The target's only tryptophan sits at one edge of the binding site, near a cluster of acidic residues at the end of its chain. The target is an HTH cro/C1-type domain-containing protein from an unclassified Bradyrhizobium, and the sequence shown may be just one domain of it.

Target: MNKVQRIKSPSGEDMVVLSAADYERLVEAAEDQRDSEIAERSRKAIERGEIETLTSAEAKELLATKSPLAFWRNKRGLTQGALSKASGVAQGFISEIEAGNKPGTAATLKKLATVLKLTVDDLI

Starting binder: SERFPFQASREEVRIMRRRLRKVQKKHPGLDFEDAVLKVLKAVYGSSPEWEEIERELREVLRQ

This is the structural model for those sequences.
């Protein structure tokens, strides 16, 4: 990205025109920087014993699974029935989410995440 | 210091899952192990210890 075209906005702000490819490269570079910073903070928190960790085998399993819900439910030691009772989500819905047949609404995933001591982002 | 992938936080795994979805969409023919290595190189590839991390990772991923 060696040259950018500059224009003025209606309010007089300086603006630039980028190709879609250059824009996507900039966005990806920013994401890489942010991800690396988060990973570094996580490693320091792990070294200090401050956060929950996964073994390499567990991380591999979670990366490969189609159902993070099933992974985390099992890691917390809950059956589908126990999770249903604790969360108020029907067991049939839990089964369908774990099978990949339904994505689950944000509200449903929040109920499940709360019981599992997770965030919704852990379940997607 | 100890390096991923021996211990991972939930946040690290969330990052890896998100990036893995992007890699698999862009490269649908890439096998899972190579897709995971591509993601890990993007996040950890600047580490001075990357070559050792990669070797250990390949062992874990193929078990």
């Amino acid at each position: 990205m060696n040259k950018v075209q500059r224009i003025k906005s209606p309010s007089g702000e300086d603006m630039v025109v980028l190709s879609a490819a250059d824009y996507e490269r900039l966005v990806e570079a920013a994401e890489d920087q942010r991800d690396s910073e988060i990973a570094e903070r996580s490693r320091k928190a792990i070294e200090r014993g401050e956060i929950e960790t996964l073994t390499s085998a567990e991380a591999k399993e979670l990366l490969a699974t189609k159902s993070p819900l099933a992974f985390w439910r099992n890691k917390r030691g809950l059956t589908q029935g126990a999770l249903s009772k604790a969360s108020g989500v029907a067991q049939g819905f839990i089964s369908e989410i774990e099978a990949g047949n339904k994505p689950g609404t944000a509200a449903t995933l929040k109920k499940l995440a709360t019981v599992l001591k997770l965030t919704v982002d852990d379940l997607i | 210091s100890e390096r991923f992938p021996f211990q991972a936080s939930r946040e690290e795994v969330r990052i890896m899952r998100r990036r893995l979805r992007k890699v698999q969409k862009k490269h649908p023919g890439l096998d899972f192990e190579d897709a995971v290595l591509k993601v890990l190189k993007a996040v950890y590839g600047s580490s001075p210890e990357w070559e050792e991390i990669e070797r250990e990772l390949r062992e874990v991923l193929r078990q």

Every structure here is a model, so read each effect on binding as a computed prediction rather than a measurement.

The binder is a 63-residue minibinder with three helices. Its R10 lies against that tryptophan, W72, while the rest of its first helix meets a mix of acidic and hydrophobic target residues. Each candidate is made from the reference, meaning the best design so far, and compared with it.

## Candidate 1: F6Y and F32S

In the presence of F6Y and F32S, predicted binding appears diminished. In the binder's opening loop, F6 hydrogen-bonds through its backbone to target S56, which Y6 only grazes. On helix 2, F32 rests against target L63 and A64, while the small, polar serine holds neither. Either loss could be responsible.

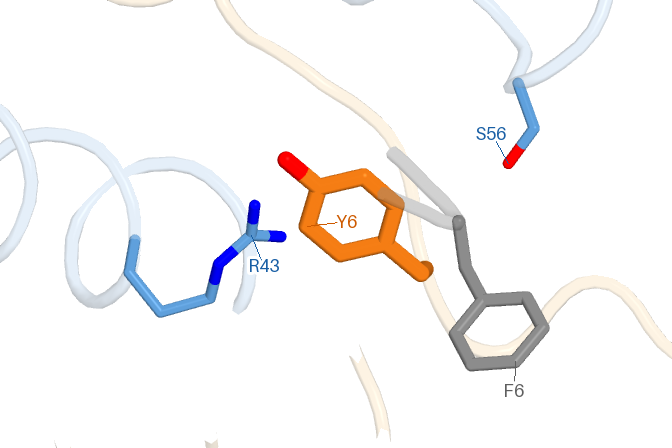
F6Y near target R43 and S56, with the old side chain gray, the new one orange and target residues blue. The close-ups each come from a single predicted structure, whose polar contacts are dashed; the text follows the consensus of the predictions, so the two can differ.

## Candidate 2: F4Y and F6I

The modelled consequence of F4Y and F6I is preserved binding, and the reference stays. Both are in the opening loop. F4 only brushes target R43, and Y4 has no lasting contact. I6 keeps the backbone hydrogen bonds to target S56, which suggests that they do not need an aromatic side chain.

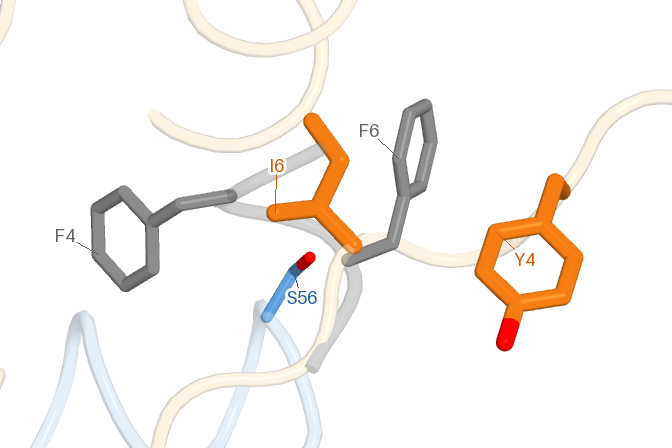
F6I and F4Y, shown with target S56.

## Candidate 3: S47L

Under the S47L variant, interaction with the target is expected to be unaffected. Neither serine nor leucine engages the target from this loop after helix 2. Binder E12 gains a hydrogen bond to target S42, with no evident benefit, and the edit is not kept.

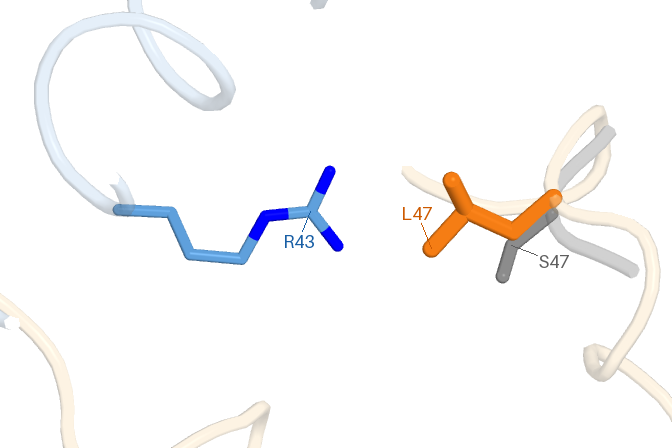
S47L, shown with target R43.

## Candidate 4: E11L and F32L

This variant's affinity is estimated to be lower than that of the reference. On helix 1, L11 keeps the glutamate's contact with target I38 and adds I51, a sensible hydrophobic match. However, L32 touches only target A64, and both it and binder M16 lose target L63. Poorer cover of that leucine may outweigh the gain, though the edits are not tested separately.

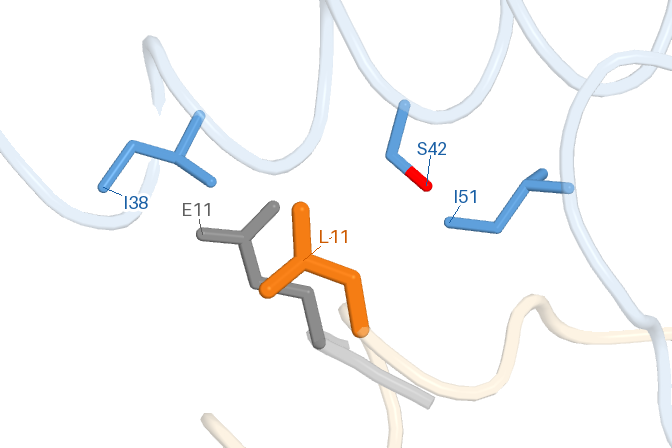
E11L among target I38, S42 and I51.

## Candidate 5: A8T and E12Q

With A8T and E12Q, binding appears diminished in the model. In the opening loop, T8 keeps the alanine's backbone pairing with target L54 and reaches A59. On helix 1, Q12 still lies against target A39 and S42 and adds a hydrogen bond to the A39 backbone, but gives up the negative charge. Binder F6 and V60 each lose a contact with target S56, so the local gains may come at a cost nearby.

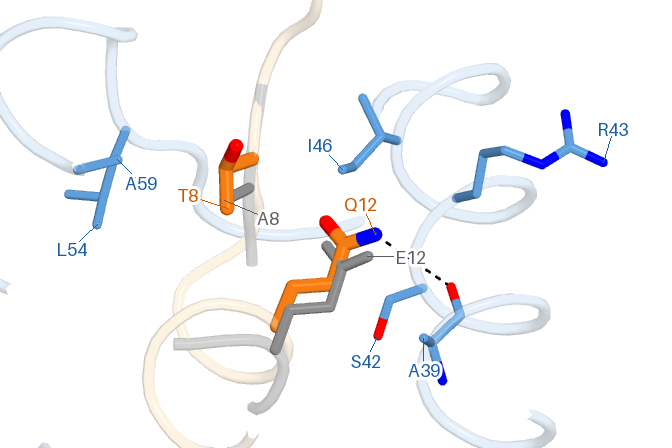
A8T and E12Q, with target A39, S42, L54 and A59.

## Candidate 6: S9A and E12F

The predicted consequence of S9A and E12F is weakened binding. Just before helix 1, removing the S9 hydroxyl trades a hydrogen bond to target S42 for nonpolar contact with I46 and I51. F12 keeps target A39 but also lets go of S42. This patch, which has R43 beside it, may prefer polar partners.

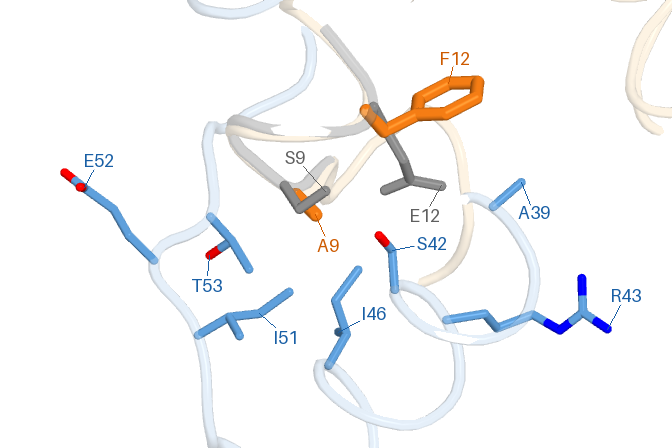
S9A and E12F, with target A39, S42, I46 and I51.

## Candidate 7: A8D

Under A8D, interaction is predicted to be strongly disfavoured. The backbone pairing with target L54 survives and the aspartate reaches A59, but binder S9 loses its hydrogen bond to target S42, and binder F6 and V60 each lose a contact with target S56. This edit stands alone, so the effect belongs to position 8. A likely reason is the cost of placing a carboxylate against a largely nonpolar surface with no positive partner.

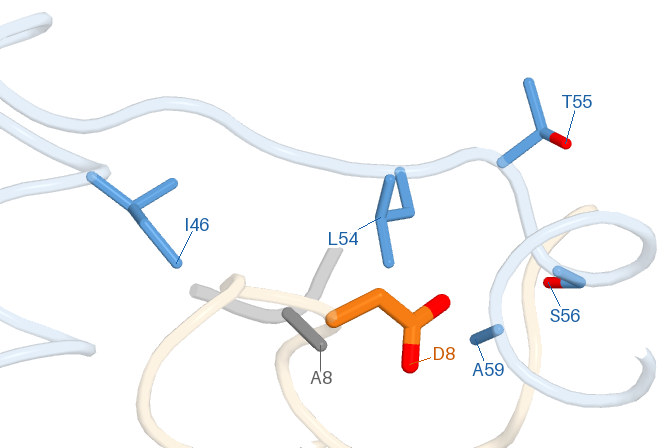
A8D beside target L54, S56 and A59.

## Candidate 8: E12R and K22R

Affinity with E12R and K22R is estimated to fall below that of the reference. E12 sits against target A39 and S42, whereas R12 merely skims A39 and R43, whose positive charge may repel it. Further along helix 1, R22 keeps the lysine's salt bridge to target E31, adds one to D32 and touches E28. That looks favourable, so position 12 is the likelier culprit.

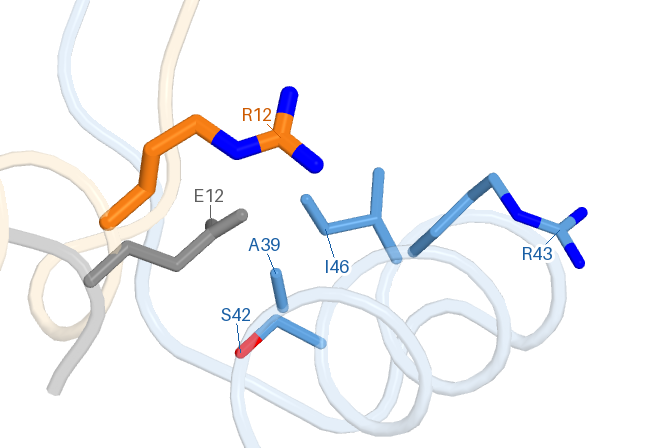
E12R near target A39, S42 and R43.

## Candidate 9: I15L and Q63R

In the presence of I15L and Q63R, modelled binding appears unaffected, so the reference stands. On helix 1, leucine covers target D35 and I38 just as isoleucine does. The binder's last residue bonds to target K60 through its backbone, which arginine can do as well as glutamine.

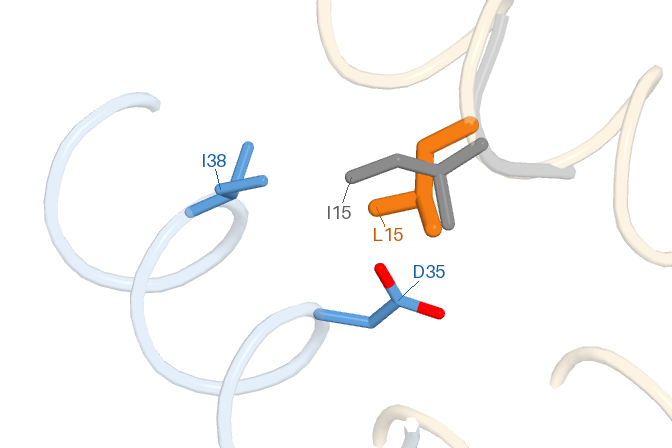
I15L against target D35 and I38.

## Candidate 10: A8W and E12D

The computed consequence of A8W and E12D is strengthened binding, and this becomes the reference. W8 retains the backbone pairing with target L54, spreads its ring over L54, S56 and A59, and hydrogen-bonds to S56. The shorter D12 leaves target A39 and S42 and forms a salt bridge with R43. Both changes make chemical sense, with a broad ring covering a mostly nonpolar patch and an acid meeting a base, but their shares of the gain cannot be separated.

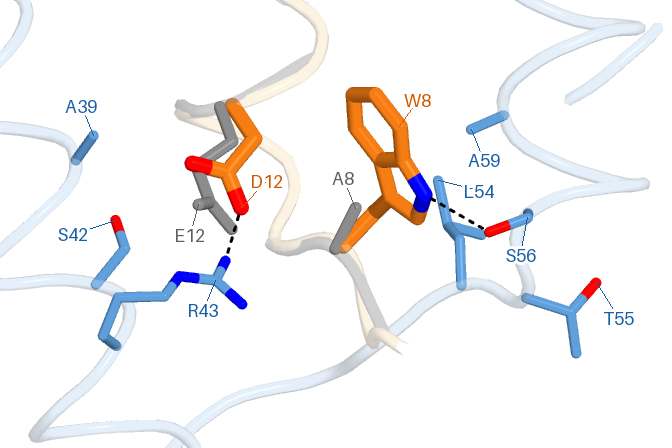
A8W and E12D, with target R43, L54, S56 and A59.

## Candidate 11: W8S and K26R

Under W8S and K26R, interaction is expected to be heavily disfavoured. S8 retains only the backbone pairing with target L54, shedding all the ring's contacts, and binder D12 loses its salt bridge to target R43. On helix 1, K26 hardly reaches target E28 and R26 holds nothing. With so little changing there, the missing tryptophan probably explains most of the drop.

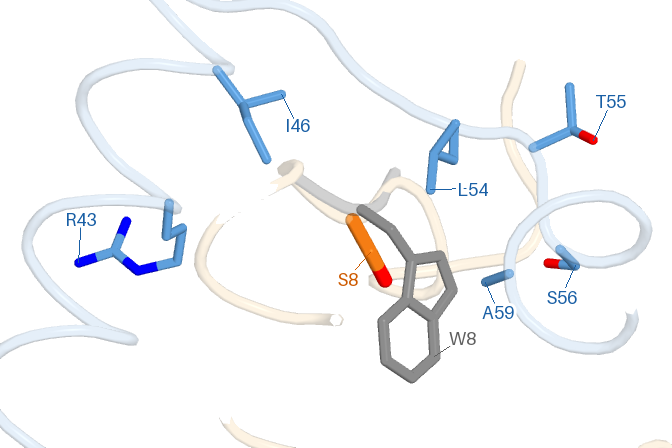
W8S beside target L54, S56 and A59.

## Candidate 12: V43Y

The V43Y variant's affinity is estimated to be lower than the reference's. On helix 2, valine is in marginal contact with target S36 and A39, and the much larger tyrosine is just as marginal with D35 and S36. The contacts do not explain the decline.

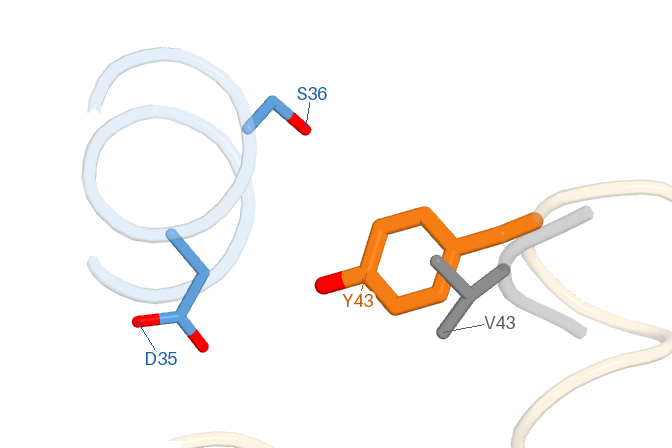
V43Y near target D35 and S36, with the old binder laid onto the new pose.

## Candidate 13: R17E and L61Y

With R17E and L61Y, predicted binding appears diminished. From helix 1, R17 hydrogen-bonds to the backbone of target L62, T65 and I124 and lies against L63 and P68. Glutamate cannot donate hydrogen bonds to backbone carbonyls, and it only brushes L63 and I124. On helix 3, Y61 touches target K60 as leucine does, so the lost arginine is the more plausible cause.

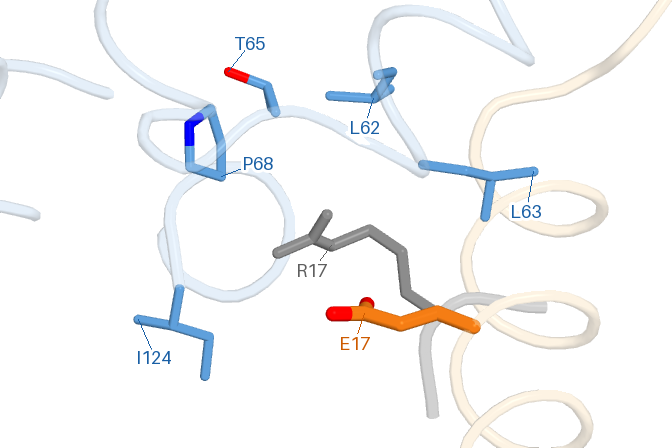
R17E among target L62, L63, T65, P68 and I124.

## Candidate 14: R14K and F32Y

The expected consequence of R14K and F32Y is preserved binding, and neither edit is kept. On helix 1, lysine maintains the salt bridge to target D122 and the contact with D121, suggesting that either positive side chain serves. Y32 has only faint contact with target L63 and A64. Binder V36 picks up L63, which may compensate.

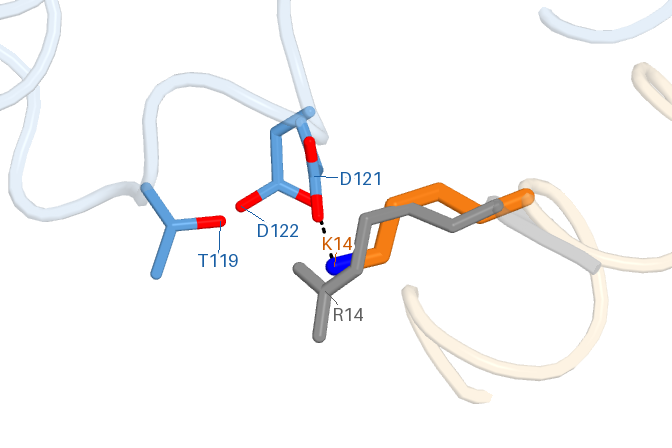
R14K beside target T119, D121 and D122.

## Candidate 15: S47L

Under S47L, now on a binder carrying W8 and D12, interaction is predicted to be favoured, giving a new reference. The serine has no lasting contact, and the leucine just grazes target R43. Elsewhere, binder V36 gains target L63 and binder E56 hydrogen-bonds to target S56. The benefit may be indirect, and since this edit makes no difference in candidate 3, it seems to depend on the background.

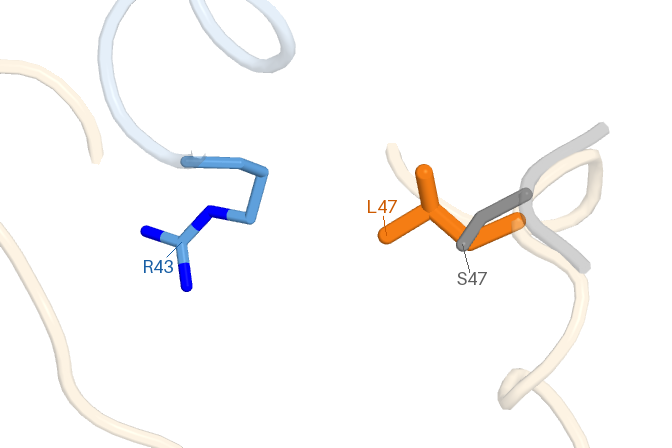
S47L, shown with target R43.

## Candidate 16: R19K and Y44F

Affinity with R19K and Y44F is estimated to be higher than that of the reference, and both edits are kept. On helix 1, K19 preserves the salt bridges to target D32 and D35 and also lies against D35. On helix 2, F44 drops the hydroxyl but still touches target A39. Nearby, binder L47 settles against target R43 and binder S46 hydrogen-bonds to target S36. A closer fit of that loop may be the reason, though neither edit can take sole credit.

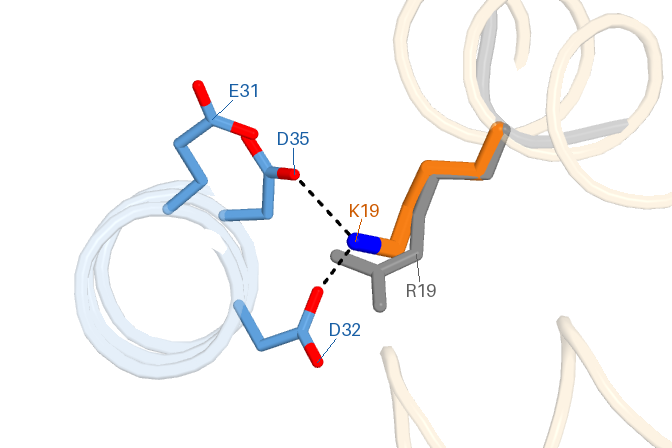
R19K near target E31, D32 and D35.

## What this target wants

The best design overall is candidate 16, which carries A8W, E12D, R19K, Y44F and S47L. It is predicted to bind far better than the starting binder, with a confidently modelled interface.

Final binder: SERFPFQWSREDVRIMRRKLRKVQKKHPGLDFEDAVLKVLKAVFGSLPEWEEIERELREVLRQ

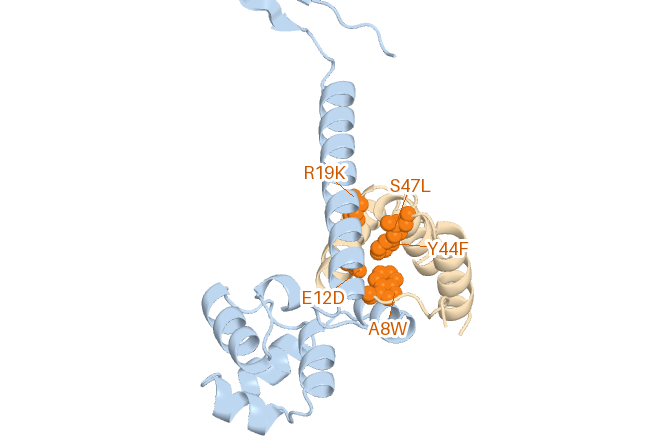
The whole final complex, with the target pale blue, the binder pale orange and side chains that differ from the start as orange spheres.

The predictions favour tryptophan at binder position 8, covering target L54, S56 and A59 while its backbone pairs with L54. Aspartate there is strongly disfavoured, and serine probably is too. At position 12 they favour a short acid facing target R43. Candidates with glutamine, phenylalanine or arginine there all fare worse, although each carries a second edit.

The rest of helix 1 mostly supplies positive charge to an acidic surface. Binder R10 pairs with target E52 and D122, position 14 with D122, and R18, K19 and K22 with the stretch from E31 to D35. Lysine appears acceptable at 14 and 19, while R17 looks worth keeping for its hydrogen bonds to the target backbone.

Between these charges, the models favour hydrophobic cover: isoleucine or leucine at binder position 15 against target I38, and binder M16, L20 and F32 around target L63. Position 32 seems best left aromatic, since the candidates with serine or leucine there decline. Binder F44 and L47 cover target A39 and R43 in the final model, whereas tyrosine at binder position 43 is best avoided.